# Reshaping a minibinder for a tail terminator

The target is a tail terminator from Alphaproteobacteria, possibly one domain of the full protein. Its site is a face of strands, bordered by loops, where acidic and nonpolar side chains mix. Our binder has 74 residues and two helices. Every structure and outcome here is computed, and none is measured.

Target sequence: MPSTRERVLQAVADLLKTALPQAAHSRNEVKPQIIPAGGFVNVDDGDPGEPEVTLNPTTYIFSHEIPVEVAANGTRSLSAEARLDAMLQAIGTAVAADRTLGGLCDYLLVSAATTEPLTAEGAPVSRAALIGITAVYGTPDPLN

Starting binder: DSSSSSSSFAAAWYALELAYQKLRADYRDFRREARRRRRRGERDDRRDRRIERAYKKAFLKLFKARYQLYYKNQ

Predicted starting complex, target first:
């Protein structure tokens, strides 16, 4: 059985896949990429950080920011900005609908998006965003 | 570097990978130090948000560089 950290990461990735079924989804992707017509989503494991410890019973509480890269192409009918915005809205709606990942975490928080145009000679007009999904979760064992 | 003689693409890719790894490490260190400052009662939320945004911009510029590398090699 995967650790709590890994189960949280998998559940966040699954939540994003459900929210954006037309996008290509990856995890810890660092290779050069095209952006498919349905968009691109990459979940980085991030850093769980140092836990807070509570007692009675002993519980390690993590505030784990999970970086998520999101990218979209423009089309003839919709700009890259509009398509990226739609992807971000879908993510926000999905998190709002399941803030506990079915009970795996205490709650999810979503950061504001930082955005950047993607420009390259010979490339489609595109735009990318970086958001952080922070999962707050406790475990009796920080390695499980 | 002579290992990149197989393609200039491979050398550029490797340089981006190293830049990404360093940026991840620097951001991790910033986040950990920010948490320690908060625990010590020394938080400065405006400064930390500004630095955080700068890191996120840097991550996106590396994403853009990976995107550009793909098209340069086409």
């Amino acid at each position: 059985m995967p650790s709590t950290r890994e189960r949280v990461l998998q559940a966040v990735a699954d939540l994003l896949k459900t929210a954006l079924p037309q996008a290509a989804h990856s995890r810890n992707e660092v290779k050069p990429q095209i952006i498919p017509a349905g968009g691109f989503v990459n979940v980085d494991d991030g850093d769980p950080g140092e836990p807070e410890v509570t007692l009675n019973p002993t519980t390690y509480i993590f505030s784990h920011e999970i970086p998520v890269e999101v990218a979209a192409n423009g089309t003839r009918s919709l700009s890259a900005e509009a398509r990226l915005d739609a992807m971000l809205q879908a993510i926000g709606t999905a998190v709002a609908a399941d803030r506990t990942l079915g009970g795996l975490c205490d709650y999810l928080l979503v950061s504001a998006a930082t955005t950047e145009p993607l420009t390259a000679e010979g490339a489609p007009v595109s735009r990318a965003a970086l958001i952080g999904i922070t999962a707050v979760y406790g475990t009796p064992d920080p390695l499980n | 570097d002579s290992s990149s003689s197989s393609s200039s693409f491979a050398a550029a890719w490797y340089a981006l990978e190293l830049a990404y790894q360093k940026l991840r490490a620097d951001y991790r260190d910033f986040r950990r130090e920010a948490r320690r400052r908060r625990r010590r009662g020394e938080r400065d939320d405006r400064r930390d948000r500004r630095i955080e945004r700068a890191y996120k911009k840097a991550f996106l510029k590396l994403f853009k560089a990976r995107y550009q590398l793909y098209y340069k090699n086409q």

Each step applies changes to the working design, the best binder so far.

## Step 1: p.Lys61Ser + p.Phe63Asn + p.Tyr67Gln

Q: On helix 2, Lys61 grazes target Glu116, Phe63 rests on target Phe40, Ala71 and Leu118, and Tyr67 meets target Ile35 and Leu118. Would these changes alter predicted binding?

A: Yes, it is far weaker, with no reliable pose. Replacing two rings with small polar groups probably strips a nonpolar patch of its cover. We keep the starting design.

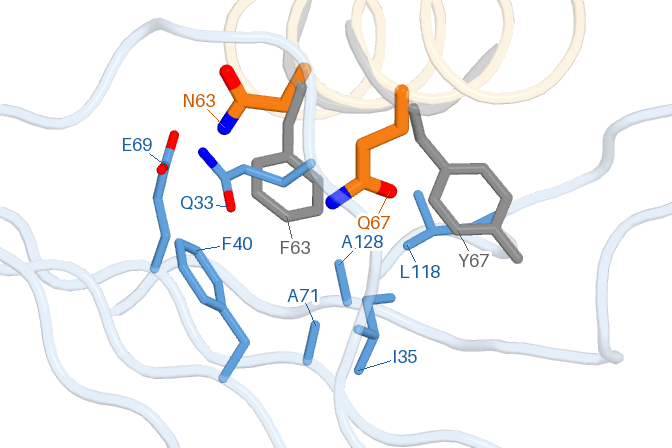
Changes p.Tyr67Gln and p.Phe63Asn are overlaid on the earlier pose, old side chains gray and new ones orange, with target residues including Ile35, Phe40 and Leu118 in blue. Each close-up shows one of several predicted models, with close polar atoms joined by dashes; some don't hold up in repeat predictions, and the text doesn't count them.

## Step 2: p.Glu17Tyr

Q: Glu17, on helix 1, only brushes target Val30. Does tyrosine strengthen or weaken the modelled complex?

A: It strengthens it. Tyr17 lies against Val30, and a ring presumably suits that nonpolar side chain better than a carboxylate does. This becomes the working design.

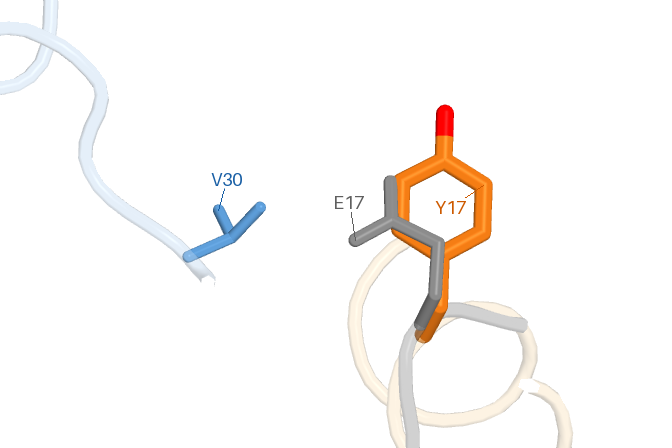
Change p.Glu17Tyr is shown beside target Val30.

## Step 3: p.Arg35Thr + p.Arg66Met + p.Tyr67Met

Q: Arg35 hydrogen-bonds to target Ser63's backbone. On helix 2, Arg66 links target Val30 and Glu69, while Tyr67 bonds to target Pro124 and Ser126. How does predicted binding compare after these changes?

A: It is far worse, and no convincing pose emerges. Losing Arg66's salt bridge and Tyr67's bulk together may be responsible. We discard all three.

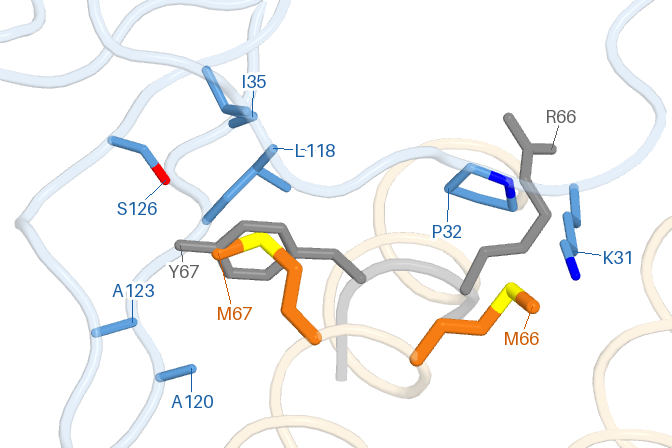
Changes p.Tyr67Met and p.Arg66Met appear with target Lys31, Pro32, Ile35 and Leu118.

## Step 4: p.Phe9Tyr

Q: Phe9, early in helix 1, skims target Pro32. What is tyrosine's predicted effect?

A: Neutral. Tyr9 touches just as lightly, and its hydroxyl apparently finds no partner. Phe9 stays.

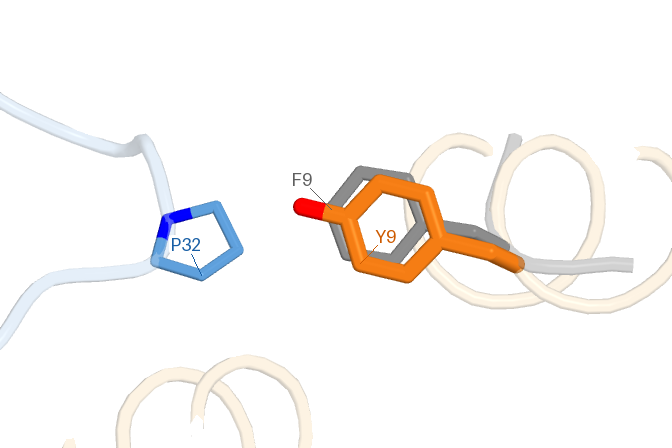
Change p.Phe9Tyr is shown near target Pro32.

## Step 5: p.Phe9Tyr + p.Tyr20Gln

Q: Phe9 skims target Pro32, while Tyr20 rests on target Val30 and hydrogen-bonds to target Asp44. Is the binder improved?

A: It appears not; predicted binding holds level. Gln20 bonds to Val30's backbone instead, perhaps an even trade, since Tyr9 alone is neutral. Neither change is kept.

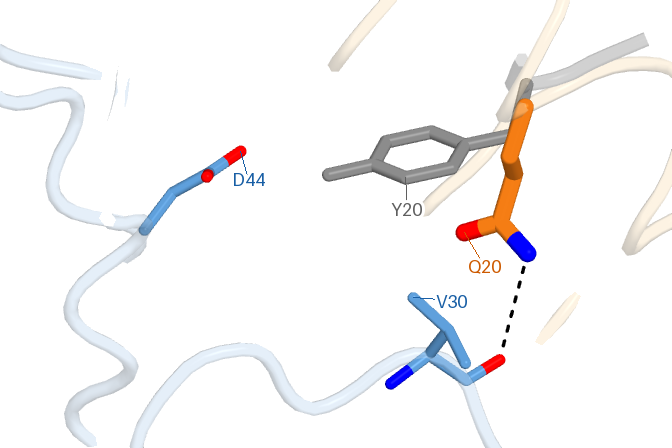
Change p.Tyr20Gln appears with target Val30 and Asp44.

## Step 6: p.Leu60Ile + p.Arg66Leu + p.Tyr71Leu

Q: Leu60 sits across target strand residues 114–116 and 128–130, Arg66 pairs with target Glu69, and Tyr71 covers the target's Ala120 loop. Would these changes shift predicted binding?

A: Yes, it is much weaker, with no dependable pose. Isoleucine's early branch may fit poorly, but the lost charge or ring could equally be the cause. We drop them.

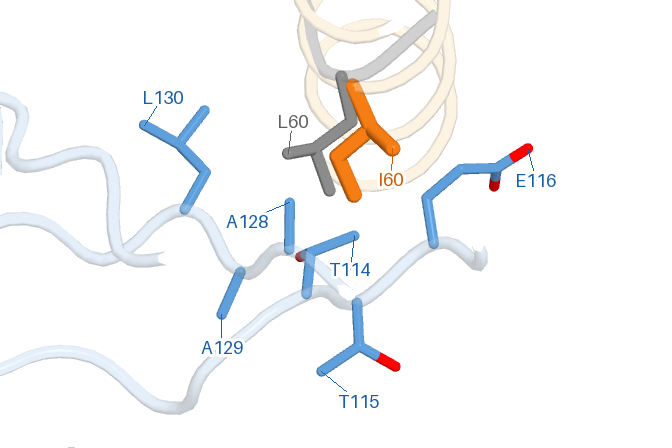
Change p.Leu60Ile is overlaid on the earlier pose, with target Thr114, Glu116, Ala128 and Leu130.

## Step 7: p.Trp13Arg + p.Glu52Ser + p.Arg66His

Q: Trp13 lies along target residues 30–32, Glu52 sits near the like-charged target Glu65, and Arg66 bridges to target Glu69. Do these changes strengthen or weaken the modelled complex?

A: They do neither. Arg13 approaches the positive target Lys31, Ser52 leaves Glu65 alone, and His66 loses the salt bridge but keeps a bond to target Val30's backbone. Gains and losses may cancel. None is kept.

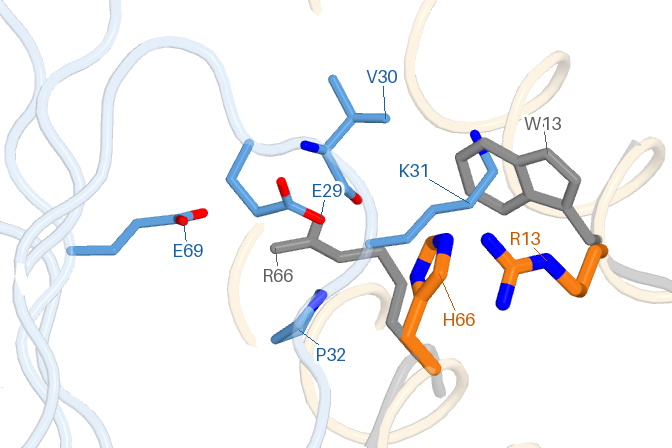
Changes p.Arg66His and p.Trp13Arg are shown with target Val30, Lys31, Pro32 and Glu69.

## Step 8: p.Lys56Glu + p.Arg66His + p.Tyr67Met

Q: Lys56 and Arg66 form salt bridges with target Glu65 and Glu69, and Tyr67 covers target Ile35 and Leu118. How does predicted binding compare afterwards?

A: It is far worse, with no trustworthy pose. His66 is tolerated in step 7, so suspicion falls on Met67, on repulsion between Glu56 and target Glu65, or on the combination. We reject it.

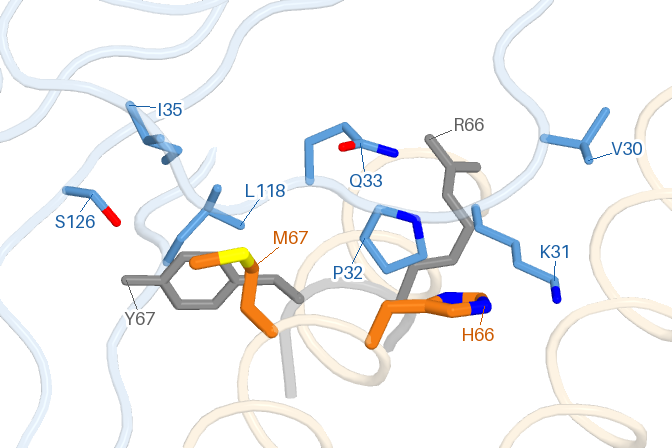
Changes p.Tyr67Met and p.Arg66His appear with target Val30, Pro32, Ile35 and Leu118.

## Step 9: p.Arg31Phe + p.Glu52Lys + p.Gln68Lys

Q: Arg31 pairs with target Glu65, Glu52 lies near that same acid, and Gln68 bonds to target Thr119's backbone. What is the predicted effect?

A: Negative. Phe31 touches Glu65 without pairing, Lys52 finds no steady partner, and Lys68 loses the backbone bond. Binder Tyr27 and Lys56 also release Glu65, so the accumulated polar losses may explain it. We keep none.

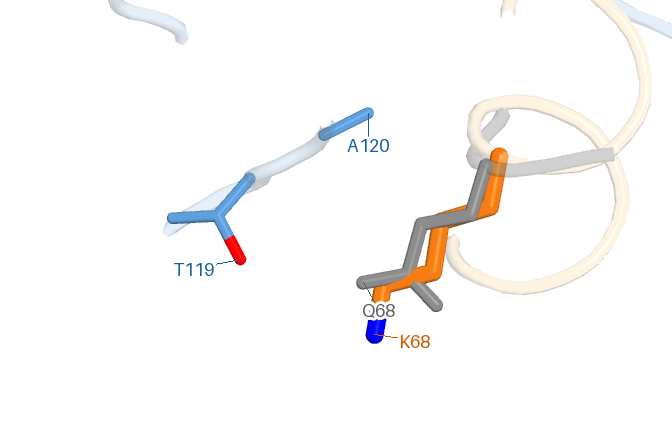
Change p.Gln68Lys is shown with target Thr119 and Ala120.

## Step 10: p.Arg31Lys + p.Arg35Lys + p.Tyr67Ile

Q: Arg31 bridges to target Glu65, Arg35 bonds to target Ser63's backbone, and Tyr67 reaches from target Ile35 to Ser126. Is the binder improved?

A: It appears so; predicted binding is stronger. Lys31 merely grazes Glu65, Lys35 bonds to target Glu50's backbone, and Ile67 nestles against target Ile35 and Leu118. Tyrosine's hydrogen bonds therefore look dispensable, though no single change can take the credit. All three enter the working design.

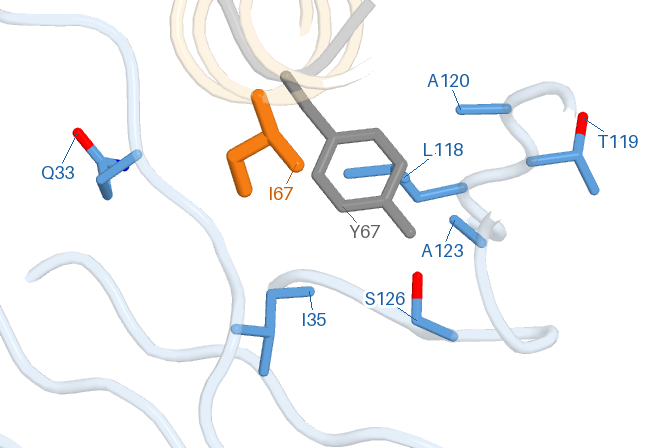
Change p.Tyr67Ile appears with target Ile35, Leu118, Ala120 and Ser126.

## Step 11: p.Leu60Arg

Q: Leu60 spans two target strands, including Thr114, Ala128 and Ala129. Would arginine alter predicted binding?

A: Yes, it is weaker. Arg60 gains a salt bridge to target Glu116 but leaves both alanines. Close nonpolar fit seems worth more here than a charge pair, and Leu60 stays.

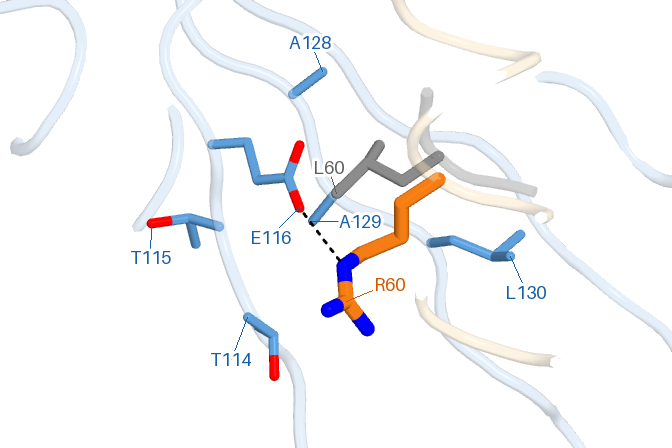
Change p.Leu60Arg is shown with target Glu116, Ala128, Ala129 and Leu130.

## Step 12: p.Lys64Arg + p.Tyr70Phe

Q: On helix 2, Lys64 contacts target Glu116, Pro117 and Leu118, while Tyr70 lies on target residues 32–34. Do these changes strengthen or weaken the modelled complex?

A: They weaken it. Arg64 keeps the Glu116 salt bridge but loses a bond to Pro117's backbone, Phe70 retains its partners, and binder Arg28 loses its bridge to target Asp47. These contacts offer no clear explanation. Both changes go.

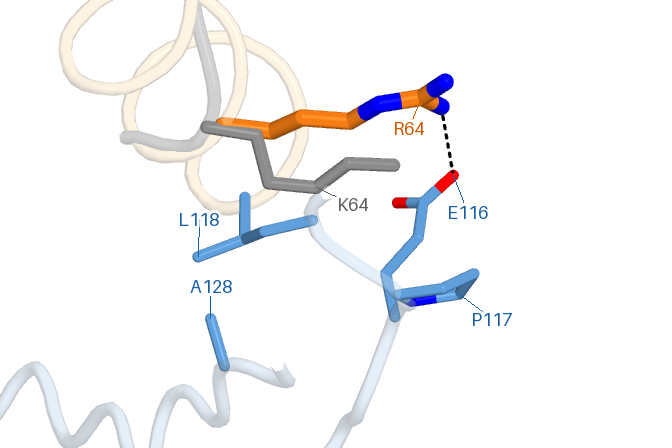
Change p.Lys64Arg appears with target Glu116, Pro117 and Leu118.

## Step 13: p.Tyr70Glu + p.Tyr71Lys

Q: Near helix 2's end, Tyr70 covers target residues 32–34, and Tyr71 meets target Ile34, Ala120 and Ala123. How does predicted binding compare with charged residues here?

A: It is worse. Glu70 keeps its neighbors, but Lys71 only grazes target Ser126. Broad rings probably suit these largely nonpolar loops better, so both tyrosines remain.

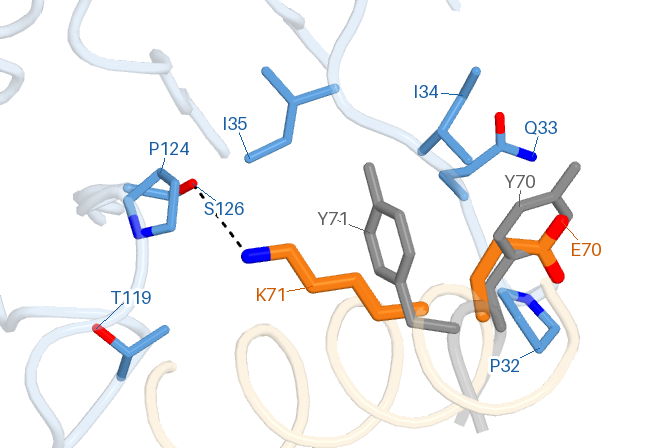
Changes p.Tyr71Lys and p.Tyr70Glu are shown with target Pro32, Gln33, Ile34 and Ser126.

## Step 14: p.Lys61Arg

Q: Lys61 has no lasting target contact. What is arginine's predicted effect?

A: Neutral. Arg61 just reaches target Glu116, probably too lightly to matter. Lys61 stays.

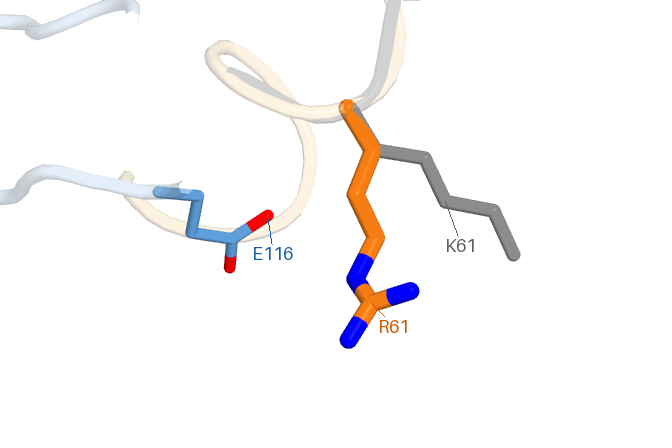
Change p.Lys61Arg appears beside target Glu116.

## Step 15: p.Phe59His + p.Leu69Phe

Q: On helix 2, Phe59 leans on target Leu130, and Leu69 on target Pro32. Is the binder improved?

A: It appears not; predicted binding is about the same. Both contacts survive, and His59 adds a hydrogen bond to target Glu69, perhaps offset by losses along helix 1. Neither change is adopted.

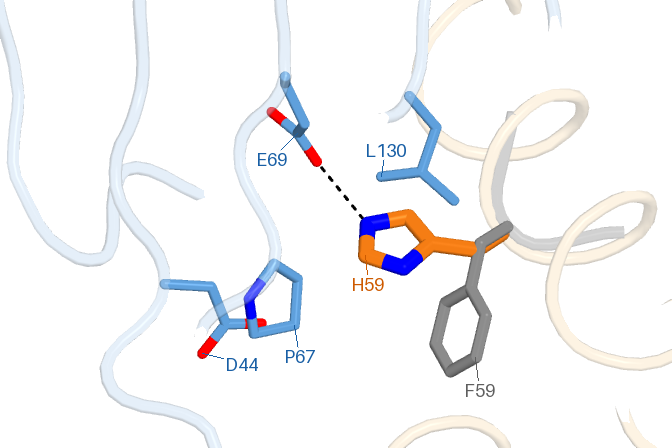
Change p.Phe59His is shown with target Glu69 and Leu130.

## Step 16: p.Lys56Met

Q: Lys56 pairs with target Glu65 and lies against target Leu130. Would methionine alter predicted binding?

A: No, hardly at all. Met56 keeps the Leu130 contact without the salt bridge, suggesting that the positive charge is optional. We retain Lys56.

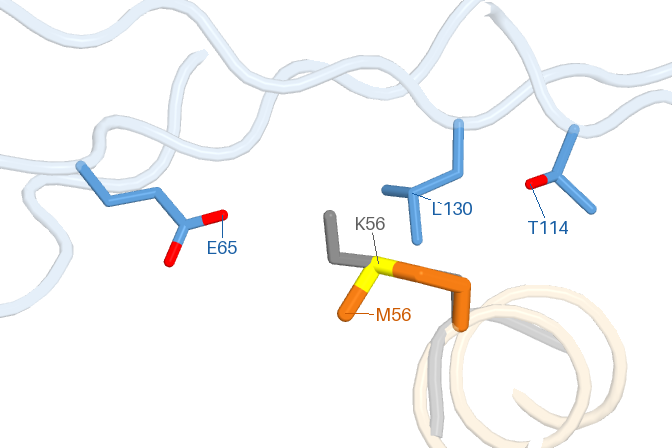
Change p.Lys56Met appears with target Glu65 and Leu130.

## Step 17: p.Arg32Lys + p.Lys64Leu + p.Arg66Leu

Q: Arg32 grazes target Glu50, and Lys64 bridges to target Glu116. Arg66 hydrogen-bonds to target Glu29, Lys31 and Gln33 and pairs with target Glu69. Do these changes strengthen or weaken the modelled complex?

A: They weaken it greatly. Lys32 still grazes Glu50, while both leucines touch the target without polar bonds. Arg66's lost network is the likeliest cause, though it is not tested alone. We discard the set.

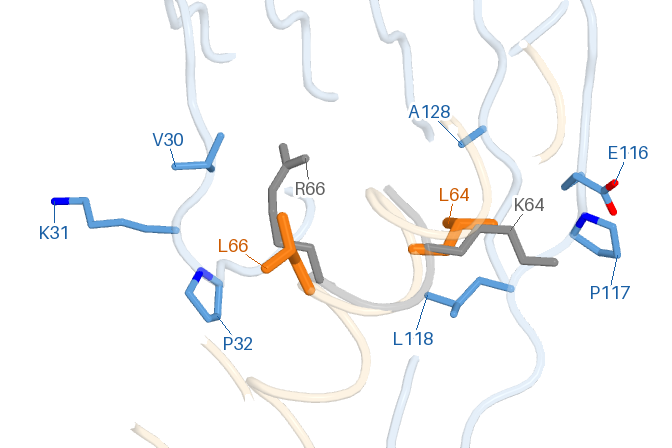
Changes p.Arg66Leu and p.Lys64Leu are shown with target Val30, Pro32, Glu116 and Leu118.

## Step 18: p.Lys57Glu + p.Lys64Val

Q: Lys57 brushes target Thr114 and Glu116, while Lys64 bonds to target Glu116 and Pro117 and rests on target Leu118. How does predicted binding compare afterwards?

A: It is better. Glu57 only brushes Thr114, and Val64 contacts just Leu118. A compact nonpolar group may suit that leucine, but the contacts do not explain the gain or say which change supplies it. Both join the working design.

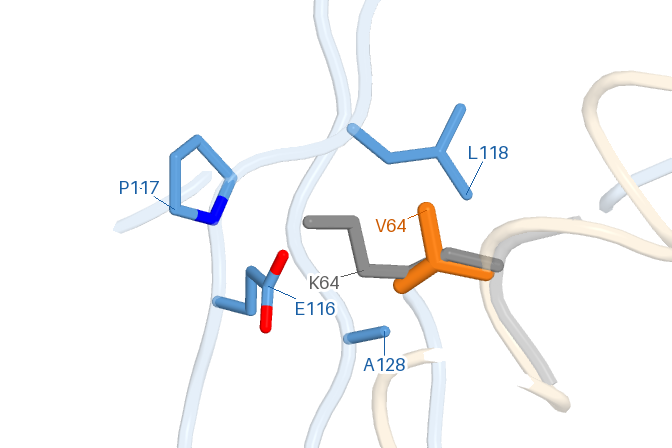
Change p.Lys64Val appears with target Glu116, Pro117 and Leu118.

## Step 19: p.Glu57Asp + p.Phe63Asn + p.Ile67Met

Q: Glu57 grazes target Thr114, Phe63 covers target Phe40, Glu69, Val70, Ala71 and Ala128, and Ile67 meets target Ile35 and Leu118. What is the predicted effect?

A: Negative, and strongly so. Asp57 loses touch, and Asn63 keeps only Glu69. Met67 spreads toward Phe40 and Ala71, but apparently cannot replace the missing ring. We reject all three.

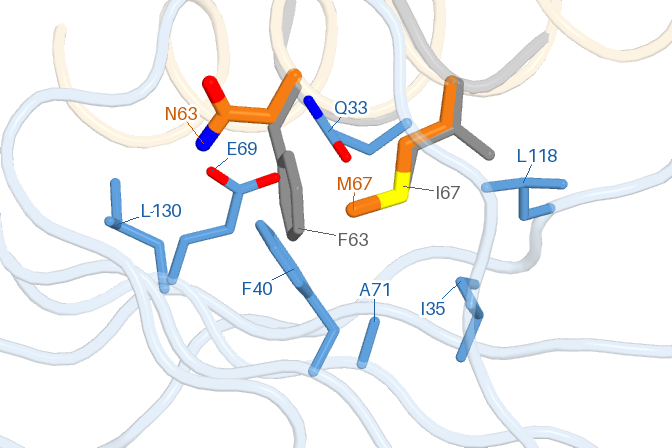
Changes p.Phe63Asn and p.Ile67Met are shown with target Ile35, Phe40, Ala71 and Leu118.

## What the target wants

The best design comes from step 18 and carries p.Glu17Tyr + p.Arg31Lys + p.Arg35Lys + p.Lys57Glu + p.Lys64Val + p.Tyr67Ile. It is predicted to bind far better than the start, with a confidently modelled interface.

Final binder: DSSSSSSSFAAAWYALYLAYQKLRADYRDFKREAKRRRRRGERDDRRDRRIERAYKEAFLKLFVARIQLYYKNQ

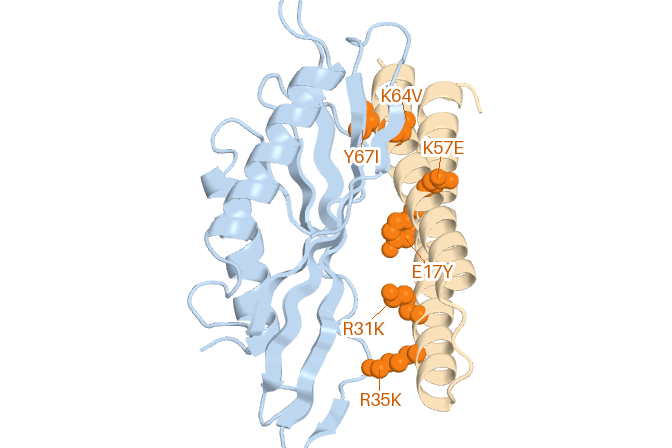
The final complex shows the target in pale blue and the binder in pale orange, with changed side chains as orange spheres.

The predictions favor a nonpolar core on helix 2: leucine at 60 across the target strands, phenylalanine at 63 over target Phe40 and Ala71, and compact, branched residues at 64 and 67 against target Leu118. They also favor tyrosines at 17, 70 and 71 on the target's loops, and arginine at 66 to link target Glu69 with the backbone around target Lys31. Binder positions 9, 20, 56, 59, 61 and 69 tolerate the neutral substitutions we have seen.

They disfavor arginine at 60 and paired charges at 70 and 71. Every variant with asparagine at 63, leucine or methionine at 66, or methionine at 67 is predicted to bind far worse, though each carries other changes too. On this acidic surface, the models favor a close nonpolar fit over simply adding salt bridges.